The target is a CENP-V/GFA domain-containing protein.

Target sequence: MNIEQQYQGSCFCGAVNFSVTTQPVLMAYCHCDSCRHWSAGPVSAFTLWNPETLQITQGKDQIGSYKKTPGSIRKWCRTCGGHLFTEHPEMGVIDVPAAIIPELSFKPALHVHYQESVQPMADGLPKMKDLPAEAGGSGDLVPE

Starting binder: NLSGLTKAQRISLFTAVLNFLQYPYKRQRRMYREHPDKGSPEGREIKRKIKTLKRKIKEAKAELQ

Modelled complex:
Amino acid sequence: MNIEQQYQGSCFCGAVNFSVTTQPVLMAYCHCDSCRHWSAGPVSAFTLWNPETLQITQGKDQIGSYKKTPGSIRKWCRTCGGHLFTEHPEMGVIDVPAAIIPELSFKPALHVHYQESVQPMADGLPKMKDLPAEAGGSGDLVPE
Amino acid sequence: NLSGLTKAQRISLFTAVLNFLQYPYKRQRRMYREHPDKGSPEGREIKRKIKTLKRKIKEAKAELQ
């Protein structure tokens, strides 16, 4: 697929707007405790992007930033609290919750950190114990 | 240990892995190319990371055959 496409996204209140182009690097579910704690939900449905394809089009000055670890920098709208991005500078990608890019069809390829899951999802997708070996994990599957 | 995957699941997984790996690979190649002292411990570590990423990309491509 090589169609040049642009998708729009925003925080909950609309004070922050952004665009991403072409297609995501990957779409997935993350079940890790950190993602669940940050999102306040049973699972995180996320899309990964090349940071060069993401542009803040409005409200850059409204974006808060939190770095719990050097490898993960979380961003949200300071007005409404809506989550926007998690930057992964050492991996060279930026992650965006699927729900805030409404025109992008969410078609996840896998679940990561499934051994930490609190809500089983028997959807037939690969369930990684942690991460694929190529991304630094064990490479092991676990039962749905 | 991927013995429980269908063919379609394997294709989906390794296509996603390949798409993902190209970004850290490109980043490490750029860092190496722009590094002021490629022979330094830092320069050599970047080169080792590039070699590791190339191997992982080759292995993921083999899984799609």
């Amino acid at each position: 697929m090589n169609i040049e496409q642009q998708y729009q996204g925003s925080c909950f209140c609309g004070a922050v707007n952004f665009s991403v182009t072409t297609q995501p690097v990957l779409m997935a579910y993350c079940h890790c405790d950190s993602c669940r704690h940050w999102s306040a939900g049973p699972v995180s449905a996320f899309t990964l992007w090349n940071p060069e394809t993401l542009q803040i089009t409005q409200g850059k000055d409204q974006i808060g930033s939190y770095k719990k670890t050097p490898g993960s920098i979380r961003k949200w709208c300071r007005t409404c609290g809506g989550h926007l991005f998690t930057e992964h500078p050492e991996m060279g990608v930026i992650d965006v919750p699927a729900a805030i890019i409404p025109e992008l069809s969410f078609k996840p390829a896998l679940h990561v950190h499934y051994q930490e899951s609190v809500q089983p999802m028997a959807d037939g997708l690969p369930k990684m114990k942690d991460l694929p070996a190529e991304a630094g994990g064990s490479g092991d599957l676990v039962p749905e | 240990n991927l013995s429980g995957l269908t063919k379609a699941q394997r294709i989906s997984l390794f296509t996603a892995v390949l798409n993902f790996l190209q970004y850290p690979y490109k980043r490490q190649r750029r860092m190496y190319r722009e590094h002021p002292d490629k022979g330094s411990p830092e320069g050599r570590e970047i080169k080792r990371k590039i070699k590791t990423l190339k191997r992982k990309i080759k292995e993921a491509k083999a899984e799609l055959q």

All structures and effects on binding here are model predictions, not measurements.

## Trial 1: L2, F14 and F20

How does the starting binder, the first template, respond to the swaps L2->I, F14->L and F20->M?

Result: The combination is predicted to be damaging. In the template, L2 rests on target L141, F14 on target E134, and F20 on the target's nonpolar L26, L48, M91 and A135. The variant cannot be placed reliably on the target, so its contacts offer no explanation.

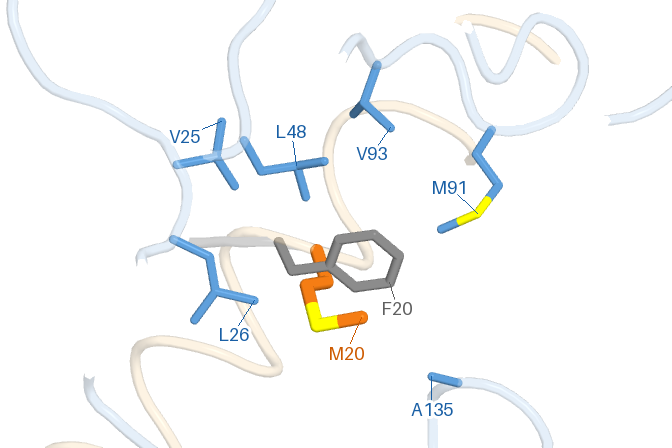
Binder F20->M, old side chain gray and new orange, with target residues including L26, L48 and M91 in blue. These views use one predicted model apiece and draw its polar contacts as dashes; some don't hold up in repeat predictions, and the text doesn't count them.

## Trial 2: K56

Does K56->R, in the binder's second helix, make a difference?

Result: The swap is predicted to be advantageous and enters the template. Both side chains lie against target E134, though arginine's broader charged group may suit that acidic neighbour better. Elsewhere, binder N19 gains a hydrogen bond to the backbone of target V25, while contacts with target M128 and A135 are lost.

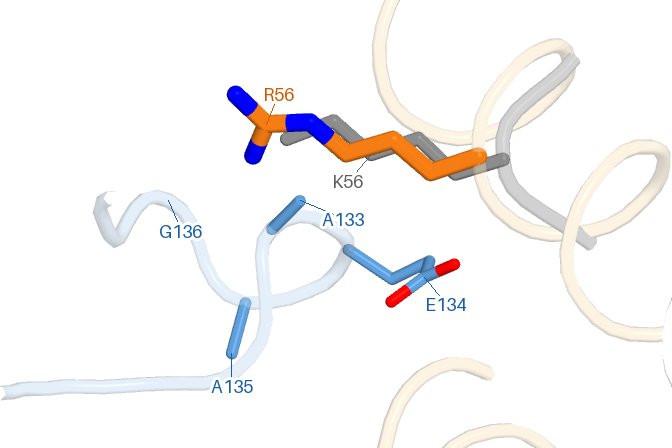
Binder K56->R beside target A133, E134 and A135.

## Trial 3: F14 and P24

What follows from F14->K and P24->Q in the binder's first helix?

Result: The pair is predicted to be strongly advantageous, and both are kept. P24 sat against target M91, whereas Q24 hydrogen-bonds to its backbone. K14 only grazes target E134, where F14 packed. Binder Y23 and R27 gain hydrogen bonds to the target backbone at G92 and E90, respectively. Removing a proline may relax the helix, but neither swap is tested alone.

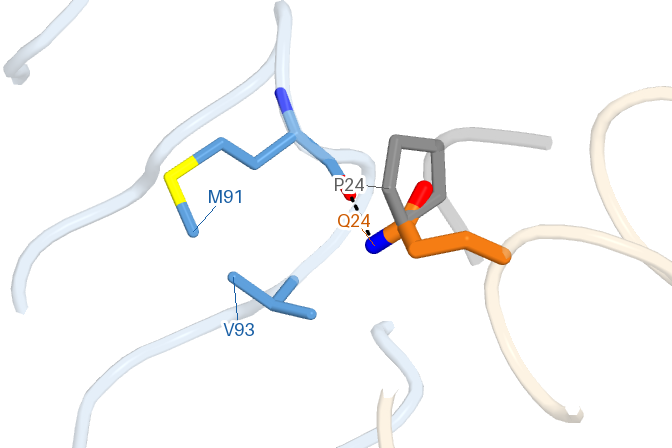
Binder P24->Q with target M91 and V93.

## Trial 4: N19 and F20

How do the neighbouring binder swaps N19->S and F20->W fare?

Result: Together they are predicted to be advantageous, giving a new template. S19 hydrogen-bonds to the backbone of target V25, which N19 was by now only brushing. W20 keeps phenylalanine's contacts with target M91 and A135 and also reaches L26. The larger ring plausibly covers this nonpolar patch better, although either swap could supply the gain.

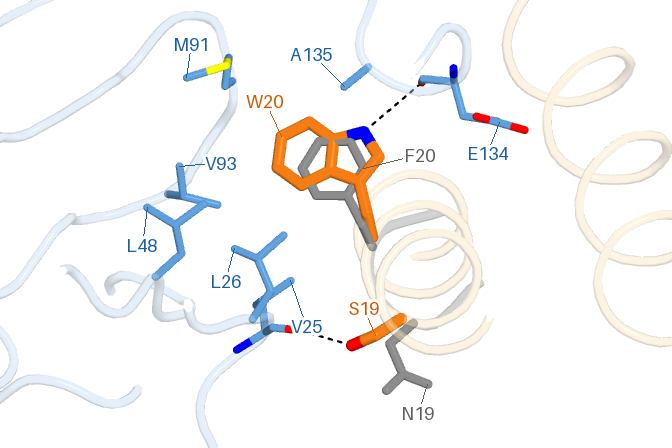
Binder F20->W and N19->S near target V25, L26, M91 and A135.

## Trial 5: L21

What does L21->P do in the binder's first helix?

Result: It is predicted to be damaging, so L21 stays. Proline still meets target E134, but contacts shift elsewhere: some form, while binder Q9 loses its hydrogen bond to target G124 and binder L13 leaves target M128. Proline lacks the backbone NH that a helix uses for hydrogen bonding, so distortion is a likely cause.

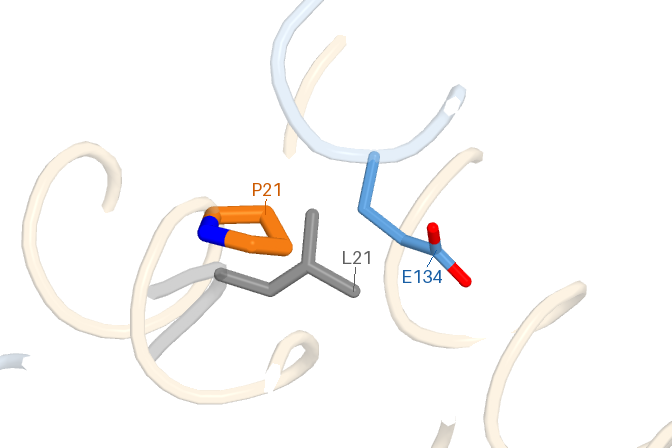
Binder L21->P next to target E134.

## Trial 6: V17 and R56

What happens when the binder takes V17->I and R56->A?

Result: These swaps are predicted to be tolerated, with little net change, and are not adopted. Like valine, I17 lies against target P132 and E134. A56 gives up arginine's contact with target E134 and its hydrogen bond to the backbone of A133. Either those contacts matter little here or isoleucine offsets their loss.

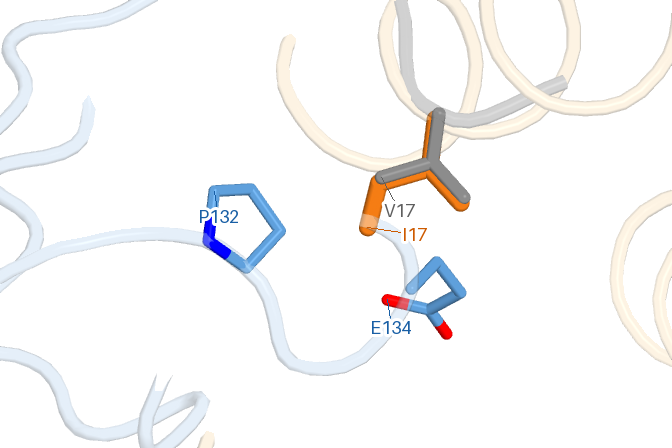
Binder V17->I with target P132 and E134.

## Trial 7: L2, V17 and R30

How does a binder carrying L2->F, V17->N and R30->N compare with the template?

Result: The set is predicted to be damaging and is dropped. F2 retains the contact with target L141. N17 hydrogen-bonds to target E134 but loses valine's contact with P132, and N30 forfeits the salt bridge to target E52. A polar amide may suit the proline ring poorly, though the swaps cannot be separated here.

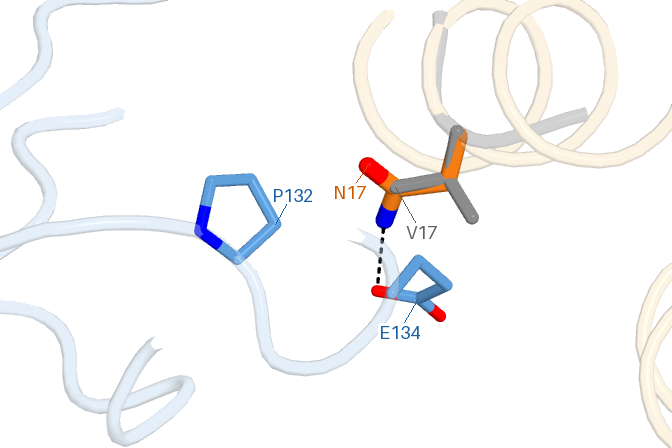
Binder V17->N with target P132 and E134.

## Trial 8: A16

Does removing a methyl group from the binder with A16->G matter?

Result: The swap is predicted to be tolerated, changing little, and the template keeps alanine. A16 lightly touches target A109 and L110; G16 is similarly marginal against target L26 and A109. There seems to be little packing to lose.

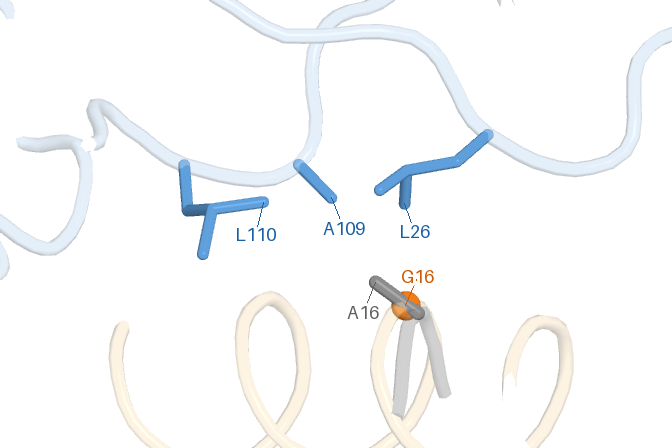
Binder A16->G near target L26, A109 and L110.

## Trial 9: K14, A16 and Q28

What if binder A16->G comes with K14->F and Q28->Y?

Result: This combination is predicted to be advantageous, and all three swaps carry forward. The restored F14 skims target E134, whereas K14 had no lasting contact. G16 remains only lightly engaged, and neither Q28 nor Y28 holds on to the target. Binder W20 shifts from target L26 to L48, but it also does so with glycine alone. The contacts do not explain the gain.

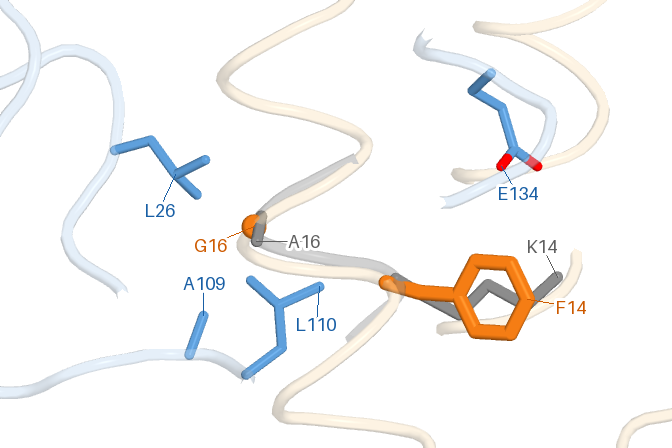
Binder A16->G and K14->F with target L26, A109, L110 and E134.

## Trial 10: R30

What is the effect of R30->A on the binder?

Result: Alanine is predicted to be tolerated, with no clear difference, and R30 remains. The salt bridge to target E52 disappears and nothing replaces it. It probably contributes little, as is common when water competes for charged groups. This suggests that its loss alone does not account for trial 7.

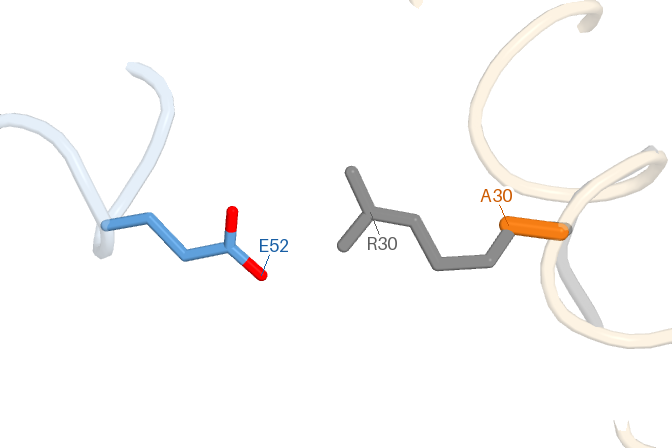
Binder R30->A opposite target E52.

## Trial 11: L21

How does the binder respond to a positive charge from L21->K?

Result: The swap is predicted to be damaging and is discarded. K21 keeps leucine's contact with target E134 and adds a salt bridge to it. However, binder Q9, V17 and W20 lose their packing against target P126, P132 and A135, respectively. The charge pair apparently fails to repay that loss; both lysine and proline seem to unsettle a fit that leucine supports.

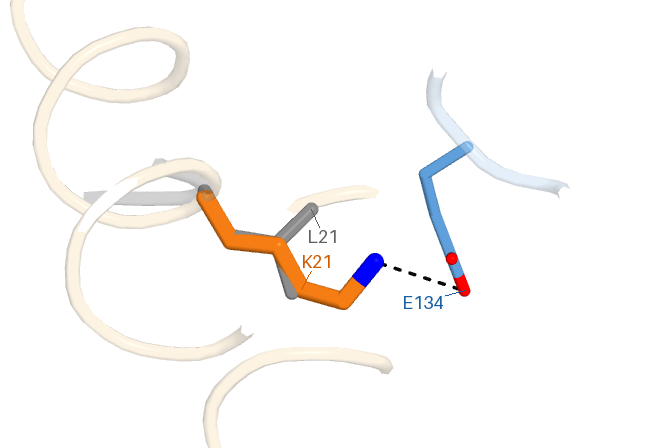
Binder L21->K next to target E134.

## Trial 12: G16 and Q24

What comes of pairing G16->V with Q24->R in the binder?

Result: The pairing is predicted to be damaging, leaving the template unchanged. V16 presses against target L26, A109 and L110, where glycine made scant contact. R24 loses glutamine's hydrogen bond to the backbone of target M91 and finds no stable partner. The missing bond, crowding by a branched side chain, or both may be responsible.

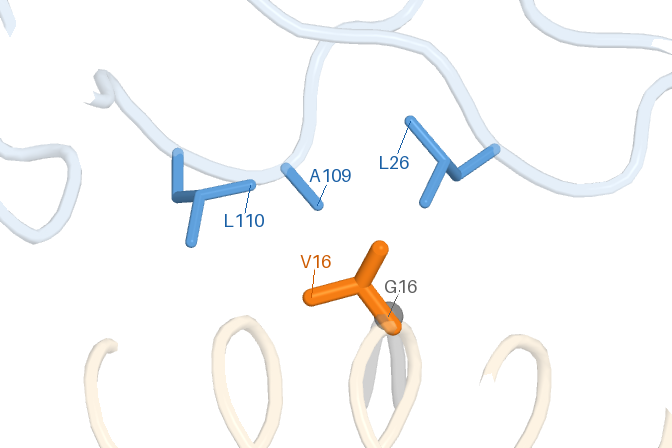
Binder G16->V near target L26, A109 and L110.

## Trial 13: V17 and Y23

Where do V17->R and Y23->H leave the binder?

Result: They are predicted to be damaging, and neither is kept. R17 forms a salt bridge with target E134 but loses P132, as N17 did. H23 preserves tyrosine's hydrogen bond to the backbone of target G92 and its contacts with V25, N50 and V93, yet no longer packs against G92. Reduced packing at either position could explain the outcome.

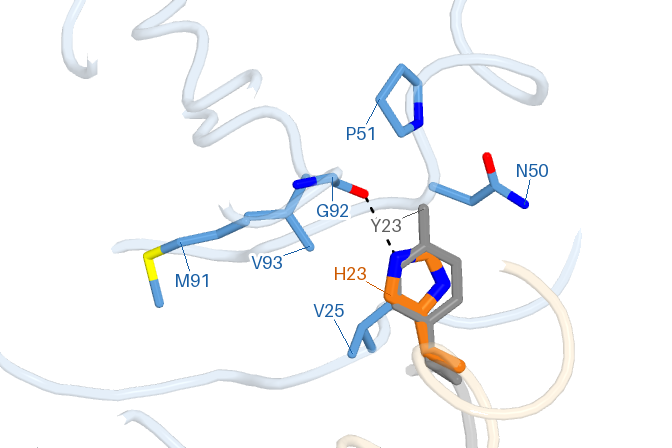
Binder Y23->H among target V25, N50, G92 and V93.

## Trial 14: L5 and R27

How do the aromatic binder swaps L5->F and R27->Y perform?

Result: The pair is predicted to be damaging and is set aside. In the binder's opening loop, F5 keeps target L141 but trades P126 for M128. Y27 still lies on target M91 and G92, while its hydrogen bond moves from the backbone of E90 to that of P89. Despite new contacts elsewhere, binder L2 leaves target L141 and binder W20 leaves target A135, suggesting a less favorable seating.

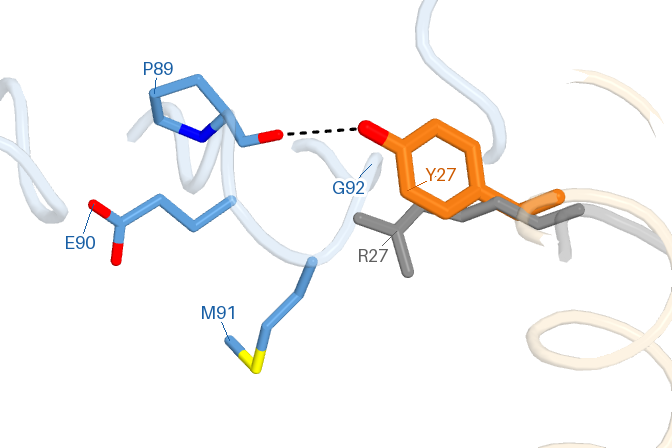
Binder R27->Y beside target P89, E90, M91 and G92.

## Trial 15: L13, V17 and W20

What do L13->M, V17->I and W20->N do to the binder?

Result: They are predicted to be severely damaging, so the template stands. N20 abandons tryptophan's contacts with target L48, M91 and A135, instead touching V25 and hydrogen-bonding to N50 and the G92 backbone. M13 adds target L110 to its P126 contact, while I17 only brushes valine's former partners. Since I17 appears in a tolerated pair in trial 6, losing the large ring is the likelier cause, though this is not isolated.

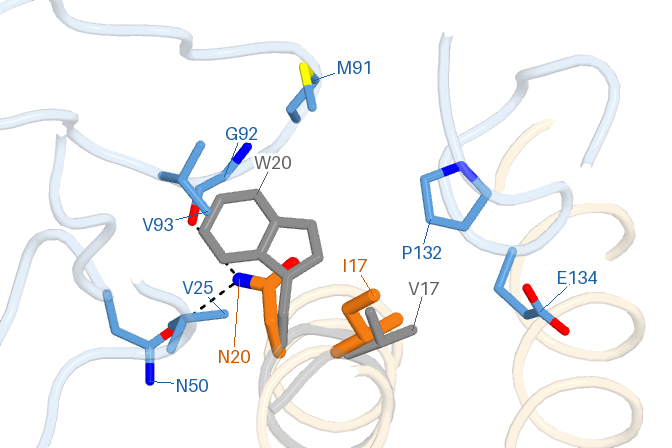
Binder W20->N and V17->I, with the old binder overlaid on the new pose, near target V25, N50, M91, G92, P132 and E134.

## Trial 16: Q9, L13 and Q24

How does the binder fare with Q9->I, L13->V and Q24->W?

Result: This set is predicted to be strongly damaging and is not retained. I9 and W24 lose the glutamines' hydrogen bonds to the target backbone at G124 and M91, although W24 lies against target M91 and E134. V13 still meets target P126, but binder L2 and L5 both release target L141. Nonpolar contact seems a poor substitute for those bonds, though no single swap can be blamed.

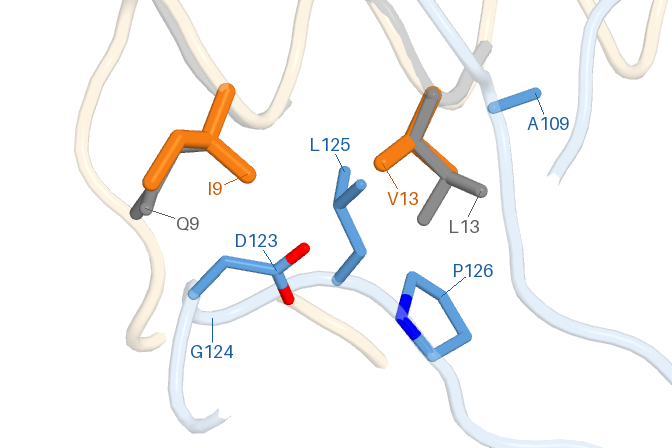
Binder L13->V and Q9->I, with the old binder overlaid on the new pose, near target D123, G124, L125 and P126.

## What this target wants

The best design comes from trial 9 and is predicted to be far better than the start. It carries A16->G, N19->S, F20->W, P24->Q, Q28->Y and K56->R.

Final binder: NLSGLTKAQRISLFTGVLSWLQYQYKRYRRMYREHPDKGSPEGREIKRKIKTLKRRIKEAKAELQ

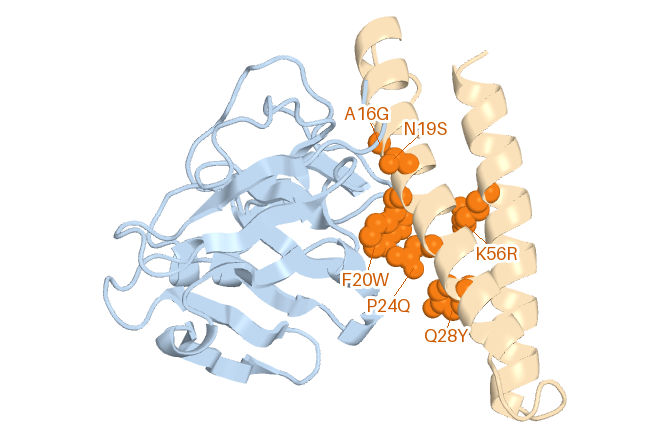
The final complex, with the target pale blue, the binder pale orange and side chains that differ from the start as orange spheres.

The predictions favor an interface carried by the binder's first helix, with large aromatics at its centre: W20 against target L48, M91 and A135, and Y23 against target V25, N50, G92 and V93. Around them, they favor polar binder residues that hydrogen-bond to the target backbone: Q9 to G124, S12 to A109, S19 to V25, Q24 to M91 and R27 to E90.

Aliphatic side chains appear to suit binder positions 17 and 21, beside target P132 and E134, and binder positions 2, 5 and 13, around target P126 and L141. Arginine is favored over lysine at binder position 56, position 16 accepts glycine or alanine, and the R30 salt bridge looks optional.

The predictions argue against proline within the binding helix and lysine at binder position 21. Less directly, since the swaps come in groups, they disfavor polar residues at binder positions 17 and 20 and replacing Q9 or Q24. Neither variant that places a positive charge at binder position 17 or 21 comes out ahead, despite a new salt bridge to target E134.